Interviewer: The target is an AraC/XylS-type helix-turn-helix protein: MEYNEKVSCIIDFINENLAGDLSLDALSRQFYTSRYHLLREFKKHAGCTLHQFIQRKRLIAAKEMLRRGGSVSDACNACGFGDYSNFIRAFRLNFGAPPGRYARNMNT

The starting design is an 80-residue minibinder: MDEALRRLYDKEDNDARVAIKVFFSLFSEREARELIERFGGMSLEEFLKEARRNGFGEFDEEFLVAIWEIFQKVKKKAEQ

Folding the sequences together gives this model.
């Protein structure tokens, strides 16, 4: 399998398992590749790092949960973030406002 | 997915398909349509500058160029 095909499959898996175990070890086992090689080939074909892609996807999912009326805490947990403070910071950097402000604006 | 984007996706090679998949998985279809309209009207230089402001600055420049070229193709098709 060519690596652009493998990277495409990895992206599909991430999208379908966003709250689950997306650790480098888990992905390396799932896709039968070394951790180093996975990181290198993902960046080569996706144009960003694996971590950046997963984080952005999770933040987008959290934003949608807030738009639907979910709590900030639930969005953080359900989208696979392990650190509430980092979630708040990353959300603000990506969307221009902290998640609590965003949720209030969508629910007014 | 926008029909013009879907038709382009079906015609492109695997590298272009990966780029489309990566970029548009980060947006709803409505958001992606708005970005195509907005960014498709920019010069490449303007697009690269704006991409950094909108959280795409972590993408390689070569990738952003490929995305900009896709935007031009989609916008041109939509005008037909």
């Amino acid at each position: 399998m060519e690596y652009n095909e493998k990277v495409s499959c990895i992206i599909d898996f991430i999208n379908e398992n966003l709250a689950g175990d997306l650790s480098l070890d888990a992905l390396s086992r799932q896709f039968y590749t070394s951790r180093y090689h996975l990181l290198r080939e993902f960046k080569k074909h996706a144009g960003c790092t694996l971590h950046q892609f997963i984080q952005r996807k999770r933040l987008i999912a959290a934003k949608e949960m807030l738009r639907r009326g979910g709590s900030v805490s639930d969005a953080c947990n359900a989208c696979g973030f392990g650190d509430y403070s980092n979630f708040i910071r990353a959300f603000r950097l990506n969307f221009g406002a902290p998640p609590g402000r965003y949720a209030r604006n969508m629910n007014t | 997915m926008d029909e013009a984007l879907r038709r382009l996706y079906d015609k492109e090679d695997n590298d272009a398909r990966v780029a489309i998949k990566v970029f548009f998985s980060l947006f709803s279809e409505r958001e992606a349509r708005e970005l195509i309209e907005r960014f498709g009207g920019m010069s490449l230089e303007e697009f690269l500058k704006e991409a950094r402001r909108n959280g795409f600055g972590e993408f390689d420049e070569e990738f952003l160029v490929a995305i900009w070229e896709i935007f031009q193709k989609v916008k041109k098709k939509a005008e037909q």

How does it sit?

Designer: All structures and outcomes here are computed predictions, untested by experiment. On the binder's second helix, Val18, Val22 and Leu26 cover a target surface that includes Ile11, His45 and Phe53, while binder Lys21 pairs with target Asp12. A binder loop runs past target Gly47 and Cys48, with binder Phe63 alongside.

Interviewer: Sort the binder edit Ser25 to Asp: stronger, weaker or no change?

Designer: Much weaker, as predicted. Ser25, on the second helix, has a backbone hydrogen bond with target Lys57; with Asp, the binder has no reliable placement. A charge may be poorly tolerated near target Ile11 and Phe53.

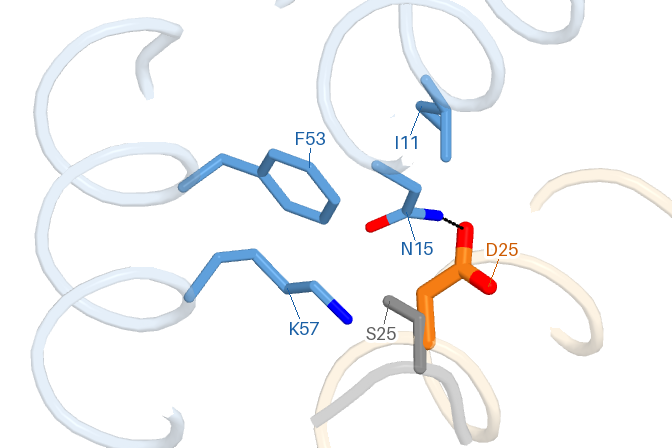
Ser25 to Asp, with the old side chain gray, the new one orange, and target Ile11, Asn15, Phe53 and Lys57 blue. In every panel, a dashed line is a polar contact in that particular model; the description keeps to bonds found in a majority of the models.

Interviewer: Do Val22 to Arg, Glu31 to Val and Asp60 to Tyr weaken the interaction?

Designer: Yes, greatly, in the prediction. Originally Val22 touches hydrophobic target residues, while Glu31 and Asp60 pair with target Lys63 and Lys43. The variant's placement is uncertain; burying arginine is one plausible cause.

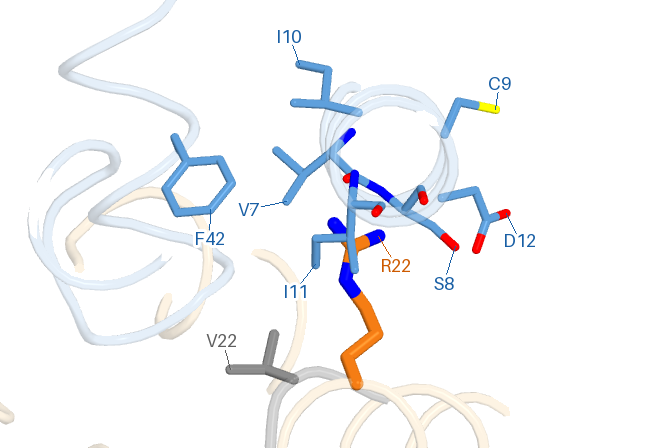
Val22 to Arg, laid onto the earlier design's pose, near target Val7, Ile11 and Phe42.

Interviewer: Do Asn14 to Glu, Asp15 to Gln and Gly55 to Glu raise, lower or preserve binding?

Designer: They preserve predicted binding. Position 15 switches its hydrogen bond from target Asn4 to His45, and Glu14 packs closer but faces like-charged target Glu5. Position 55 releases target Arg56, which binder Phe27 now contacts. The starting design stays.

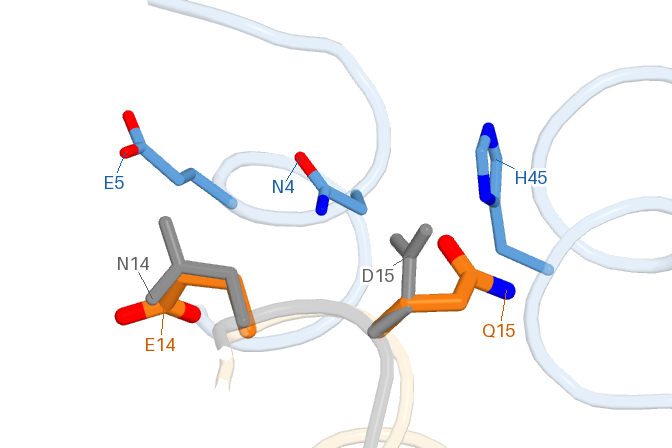
Asn14 to Glu and Asp15 to Gln, with target Asn4, Glu5 and His45.

Interviewer: Where do Asn14 to Lys, Lys21 to Arg and Glu31 to Tyr fall?

Designer: Predicted weaker, with no dependable pose. Lys21's fit against target Ser8, Ile11 and Asp12 may not survive a bulkier arginine, but Glu31's charge disappears too.

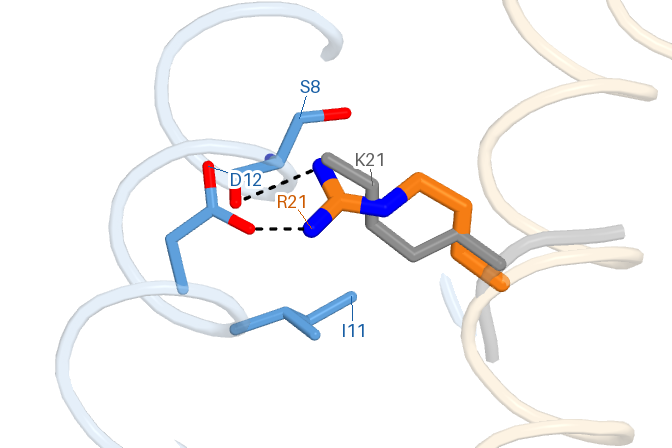
Lys21 to Arg, with target Ser8, Ile11 and Asp12.

Interviewer: Do Val18 to Tyr, Ser25 to Tyr, Phe59 to Gln and Phe63 to Trp weaken binding?

Designer: Yes, the predicted loss is large. All four originally contact the target, and the variant finds no convincing placement. Three larger side chains may crowd the interface.

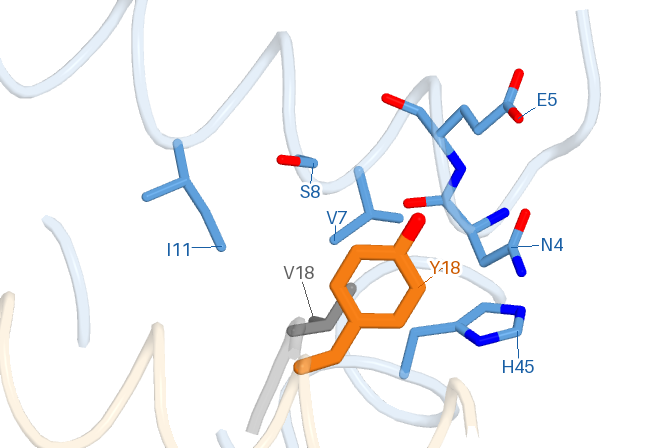
Val18 to Tyr, with target Asn4, Ser8 and His45.

Interviewer: Does Asp60 to Thr raise, lower or preserve binding?

Designer: It raises predicted binding, giving a new current lead. This loop residue keeps its backbone hydrogen bond to target Gly47 and trades a salt bridge with target Lys43 for packing against both. Fit apparently matters more than charge here.

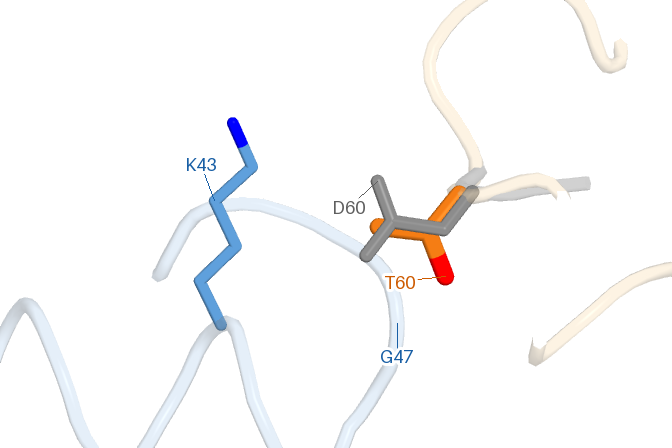
Asp60 to Thr, with target Lys43 and Gly47.

Interviewer: Glu58 to Met: stronger, weaker or unchanged?

Designer: Predicted stronger, and carried forward. This loop position gives up a salt bridge to target Arg56, keeps target Gln52 and adds target Cys48. A flexible, nonpolar chain seems to suit that patch.

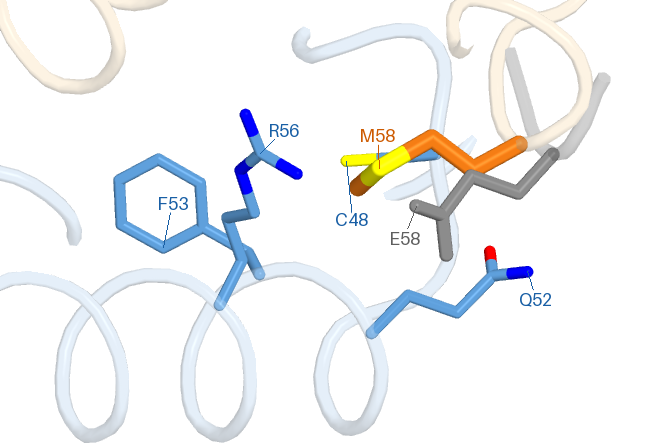
Glu58 to Met, with target Cys48, Gln52 and Arg56.

Interviewer: Does Phe59 to Val weaken the interaction?

Designer: Yes, as modelled. Valine touches target Gly47 instead of Cys48, and its loop neighbours Met58 and Thr60 lose packing. The ring may help seat the whole loop.

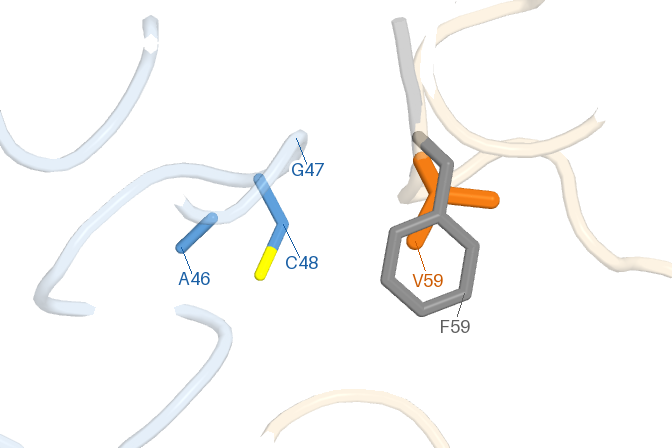
Phe59 to Val, with target Ala46, Gly47 and Cys48.

Interviewer: Which way does Ser28 to Lys move binding?

Designer: Predicted binding holds level, so it isn't kept. Neither residue makes a lasting target contact from this loop position.

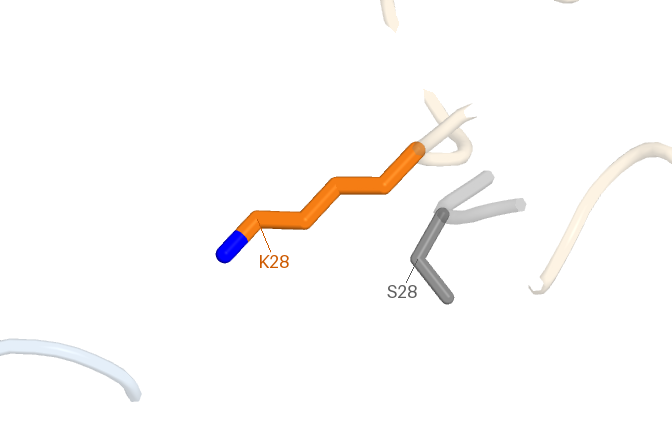
Ser28 to Lys, with no target residue close enough to draw.

Interviewer: How would you sort Met58 to Phe?

Designer: No predicted change, so Met stays. Both lie against target Cys48 and Gln52, suggesting either nonpolar side chain serves.

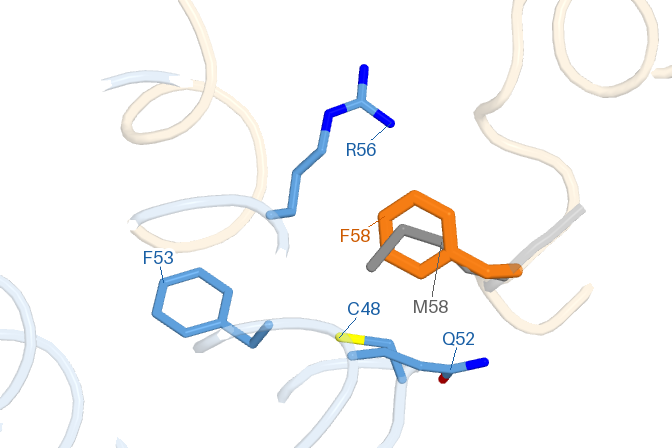
Met58 to Phe, with target Cys48, Gln52 and Arg56.

Interviewer: Does Phe27 to Ile loosen the interaction?

Designer: No, it's essentially unaffected in the prediction. This loop ring only grazes target Arg56, so isoleucine probably loses little by missing it. Phe stays.

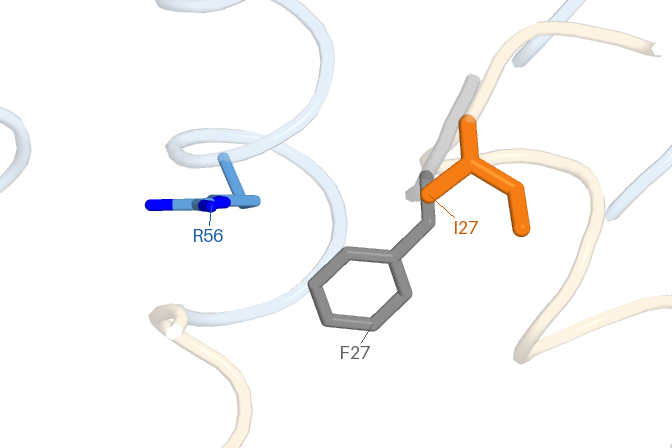
Phe27 to Ile, with target Arg56.

Interviewer: Do Leu26 to Phe, Ser28 to Lys and Ile67 to Leu raise, lower or preserve binding?

Designer: They raise predicted binding, and all join the current lead. Phe26 retains target Phe53, Arg56 and Lys57 and also reaches target Ile60. Lys28 now pairs with target Glu64, though near like-charged target Arg67, and Leu67 makes no steady contact. The ring's reach may help, but this round doesn't isolate it.

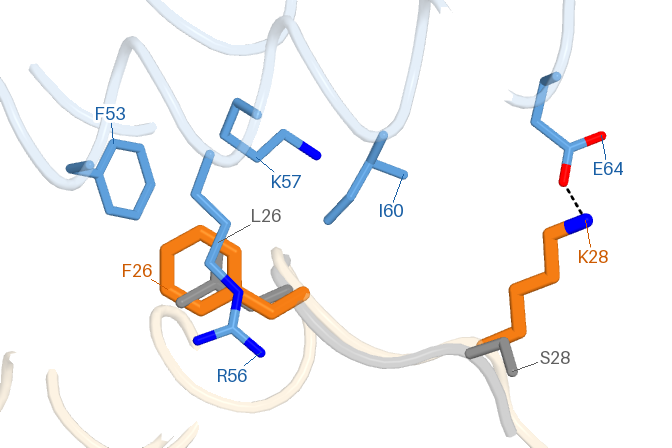
Leu26 to Phe and Ser28 to Lys, with target Phe53, Ile60 and Glu64.

Interviewer: Sort Leu5 to Ile, Phe27 to Ala and Gly55 to Ser.

Designer: Predicted weaker. Position 5 is off the interface, Ala27 misses target Arg56, and Ser55 replaces glycine's backbone bond to that arginine with another hydrogen bond. Binder Lys28 loses its salt bridge, so the loops may have shifted.

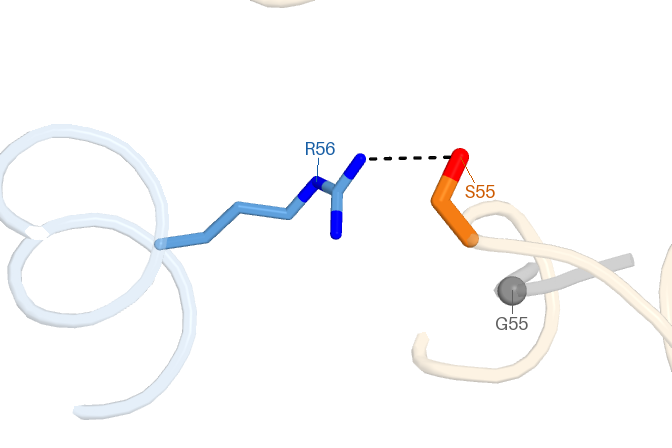
Gly55 to Ser, with target Arg56.

Interviewer: Do Leu8 to Val, Ala66 to Arg, Glu69 to Arg and Lys77 to Ala weaken the interaction?

Designer: No, it's predicted to tighten, and all four are kept. From the fifth helix, Arg66 hydrogen-bonds to the backbone of target Lys44 and His45, where alanine made no contact. The others don't engage the target, though they could contribute indirectly.

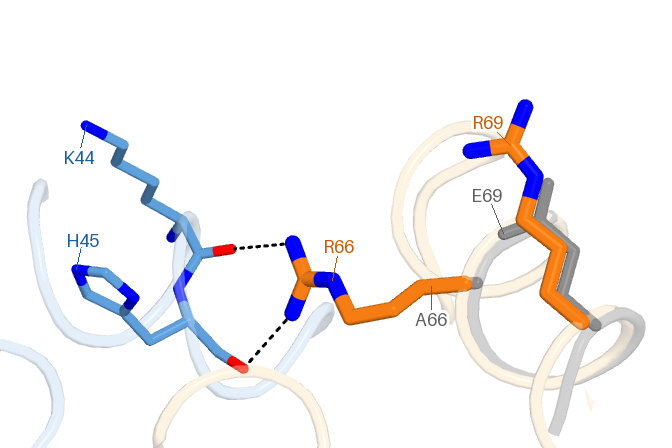
Ala66 to Arg and Glu69 to Arg, with target Lys44 and His45.

Interviewer: What do Asp15 to Leu, Phe27 to Tyr, Thr60 to Tyr and Arg66 to Lys do to binding?

Designer: They lower predicted binding sharply. Leu15 cannot make aspartate's hydrogen bonds to target Asn4 and His45, Lys66 loses arginine's bonds, and Tyr27 has no steady contact. Tyr60 adds a hydrogen bond to target Lys43, apparently too little to compensate.

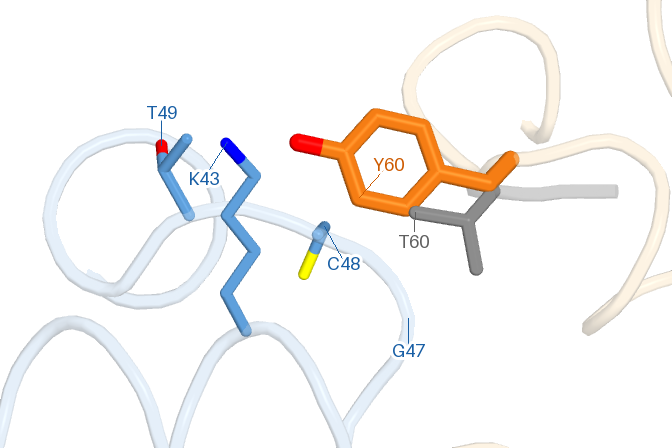
Thr60 to Tyr, with target Lys43 and Gly47.

Interviewer: Asn14 to Asp, Lys21 to Glu and Phe59 to Gln: stronger, weaker or unchanged?

Designer: Much weaker, as modelled. Asp14 and Glu21 face target Glu5 and Asp12, turning a hydrogen bond and a salt bridge into likely repulsion. Gln59 also loses touch with target Gly47.

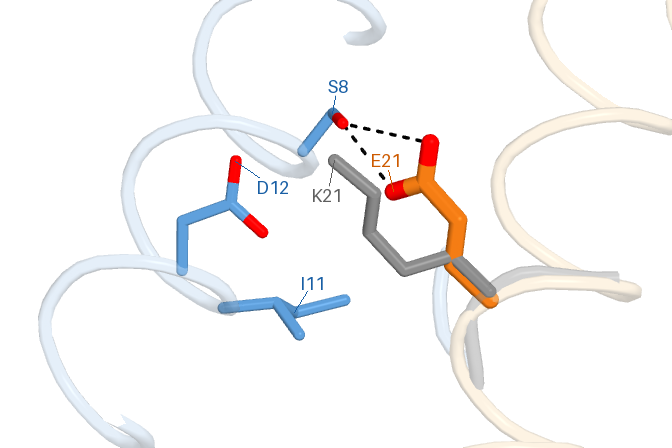
Lys21 to Glu, with target Ser8, Ile11 and Asp12.

Interviewer: Does Phe59 to His weaken the interaction?

Designer: No, predicted binding is about the same, and Phe stays. Histidine still covers target Gly47 and Cys48, supporting the idea that a flat ring fits here.

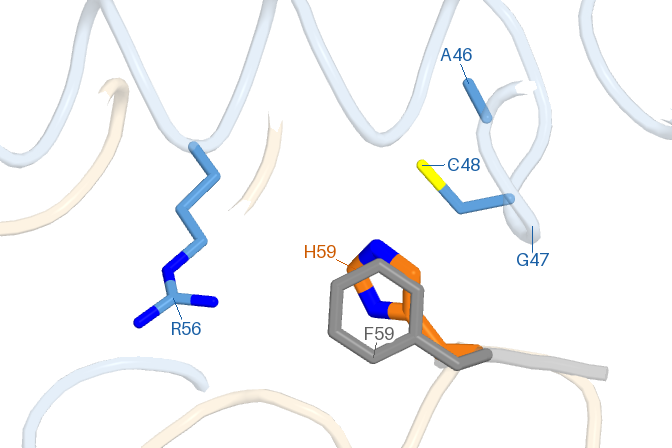
Phe59 to His, with target Gly47 and Cys48.

Interviewer: Do Glu29 to Pro, Gly55 to Ser and Phe59 to His raise, lower or preserve binding?

Designer: They lower predicted binding. Ser55 again alters the bond to target Arg56, and His59 keeps only target Cys48. Histidine alone was tolerated, so suspicion falls on losing glycine's flexibility, or on proline in the third helix, although position 29 has no target contact.

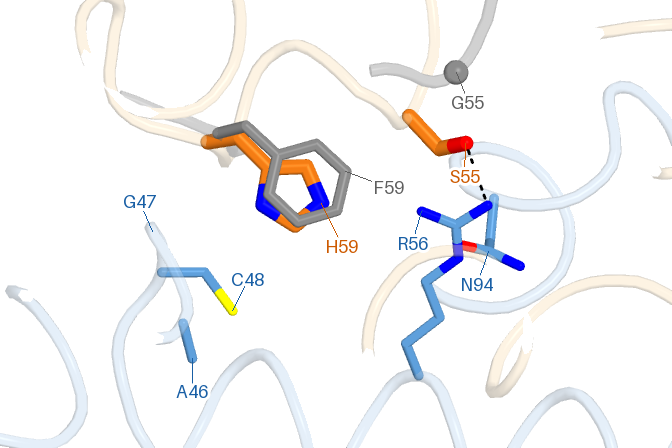
Phe59 to His and Gly55 to Ser, with target Gly47, Cys48 and Arg56.

Interviewer: How do you sort Asn14 to Gln, Asp15 to Tyr and Phe26 to Tyr?

Designer: Predicted much weaker. Positions 14 and 15 keep some packing but lose their hydrogen bonds. Tyr26 loses target Lys57 and Ile60, perhaps because its hydroxyl suits that nonpolar spot poorly.

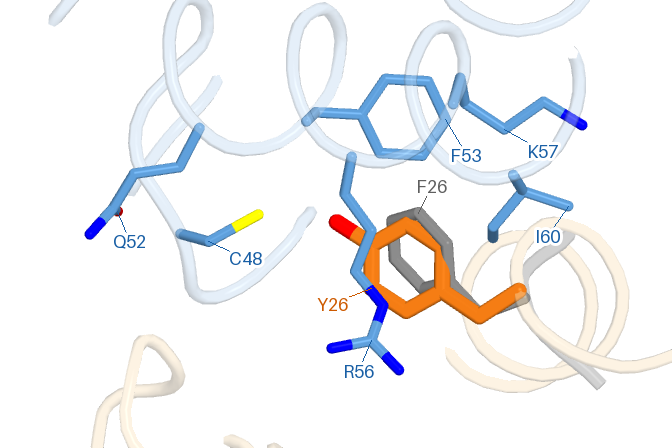
Phe26 to Tyr, with target Phe53, Arg56, Lys57 and Ile60.

Interviewer: Which design is best overall?

Designer: The one from round fourteen, with a confidently modelled interface and far better predicted binding than the start: MDEALRRVYDKEDNDARVAIKVFFSFFKEREARELIERFGGMSLEEFLKEARRNGFGMFTEEFLVRLWRIFQKVKKAAEQ

Its edited positions are Val8, Phe26, Lys28, Met58, Thr60, Arg66, Leu67, Arg69 and Ala77.

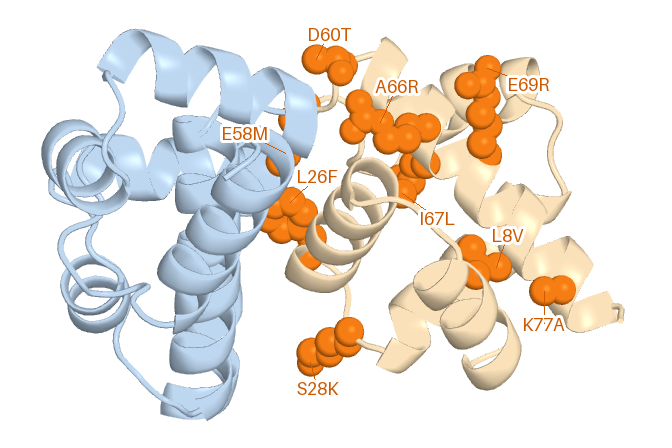
The final complex, target pale blue and binder pale orange, with side chains that differ from the start as orange spheres.

Interviewer: What does this target want from a binder?

Designer: The predictions favor a nonpolar helix face, with Val18, Val22 and Phe26 covering target His45, Ala46, Phe53 and Ile60. Around it they favor hydrogen-bonding residues at binder positions 14 and 15, a small serine at 25, and Lys21 opposite target Asp12. In the binder's loop, they favor glycine at 55, a nonpolar chain at 58, a ring at 59 and threonine at 60. From the fifth helix, Phe63 covers target Ala46 and Gly47, and binder Arg66 reaches the target's backbone.

They disfavor aspartate at 25, valine at 59, acids facing target Glu5 and Asp12, and extra bulk or charge at binder positions 18 and 22. Positions 25, 58, 59 and 60 have single-edit support; the other preferences are inferred from contacts and combined edits.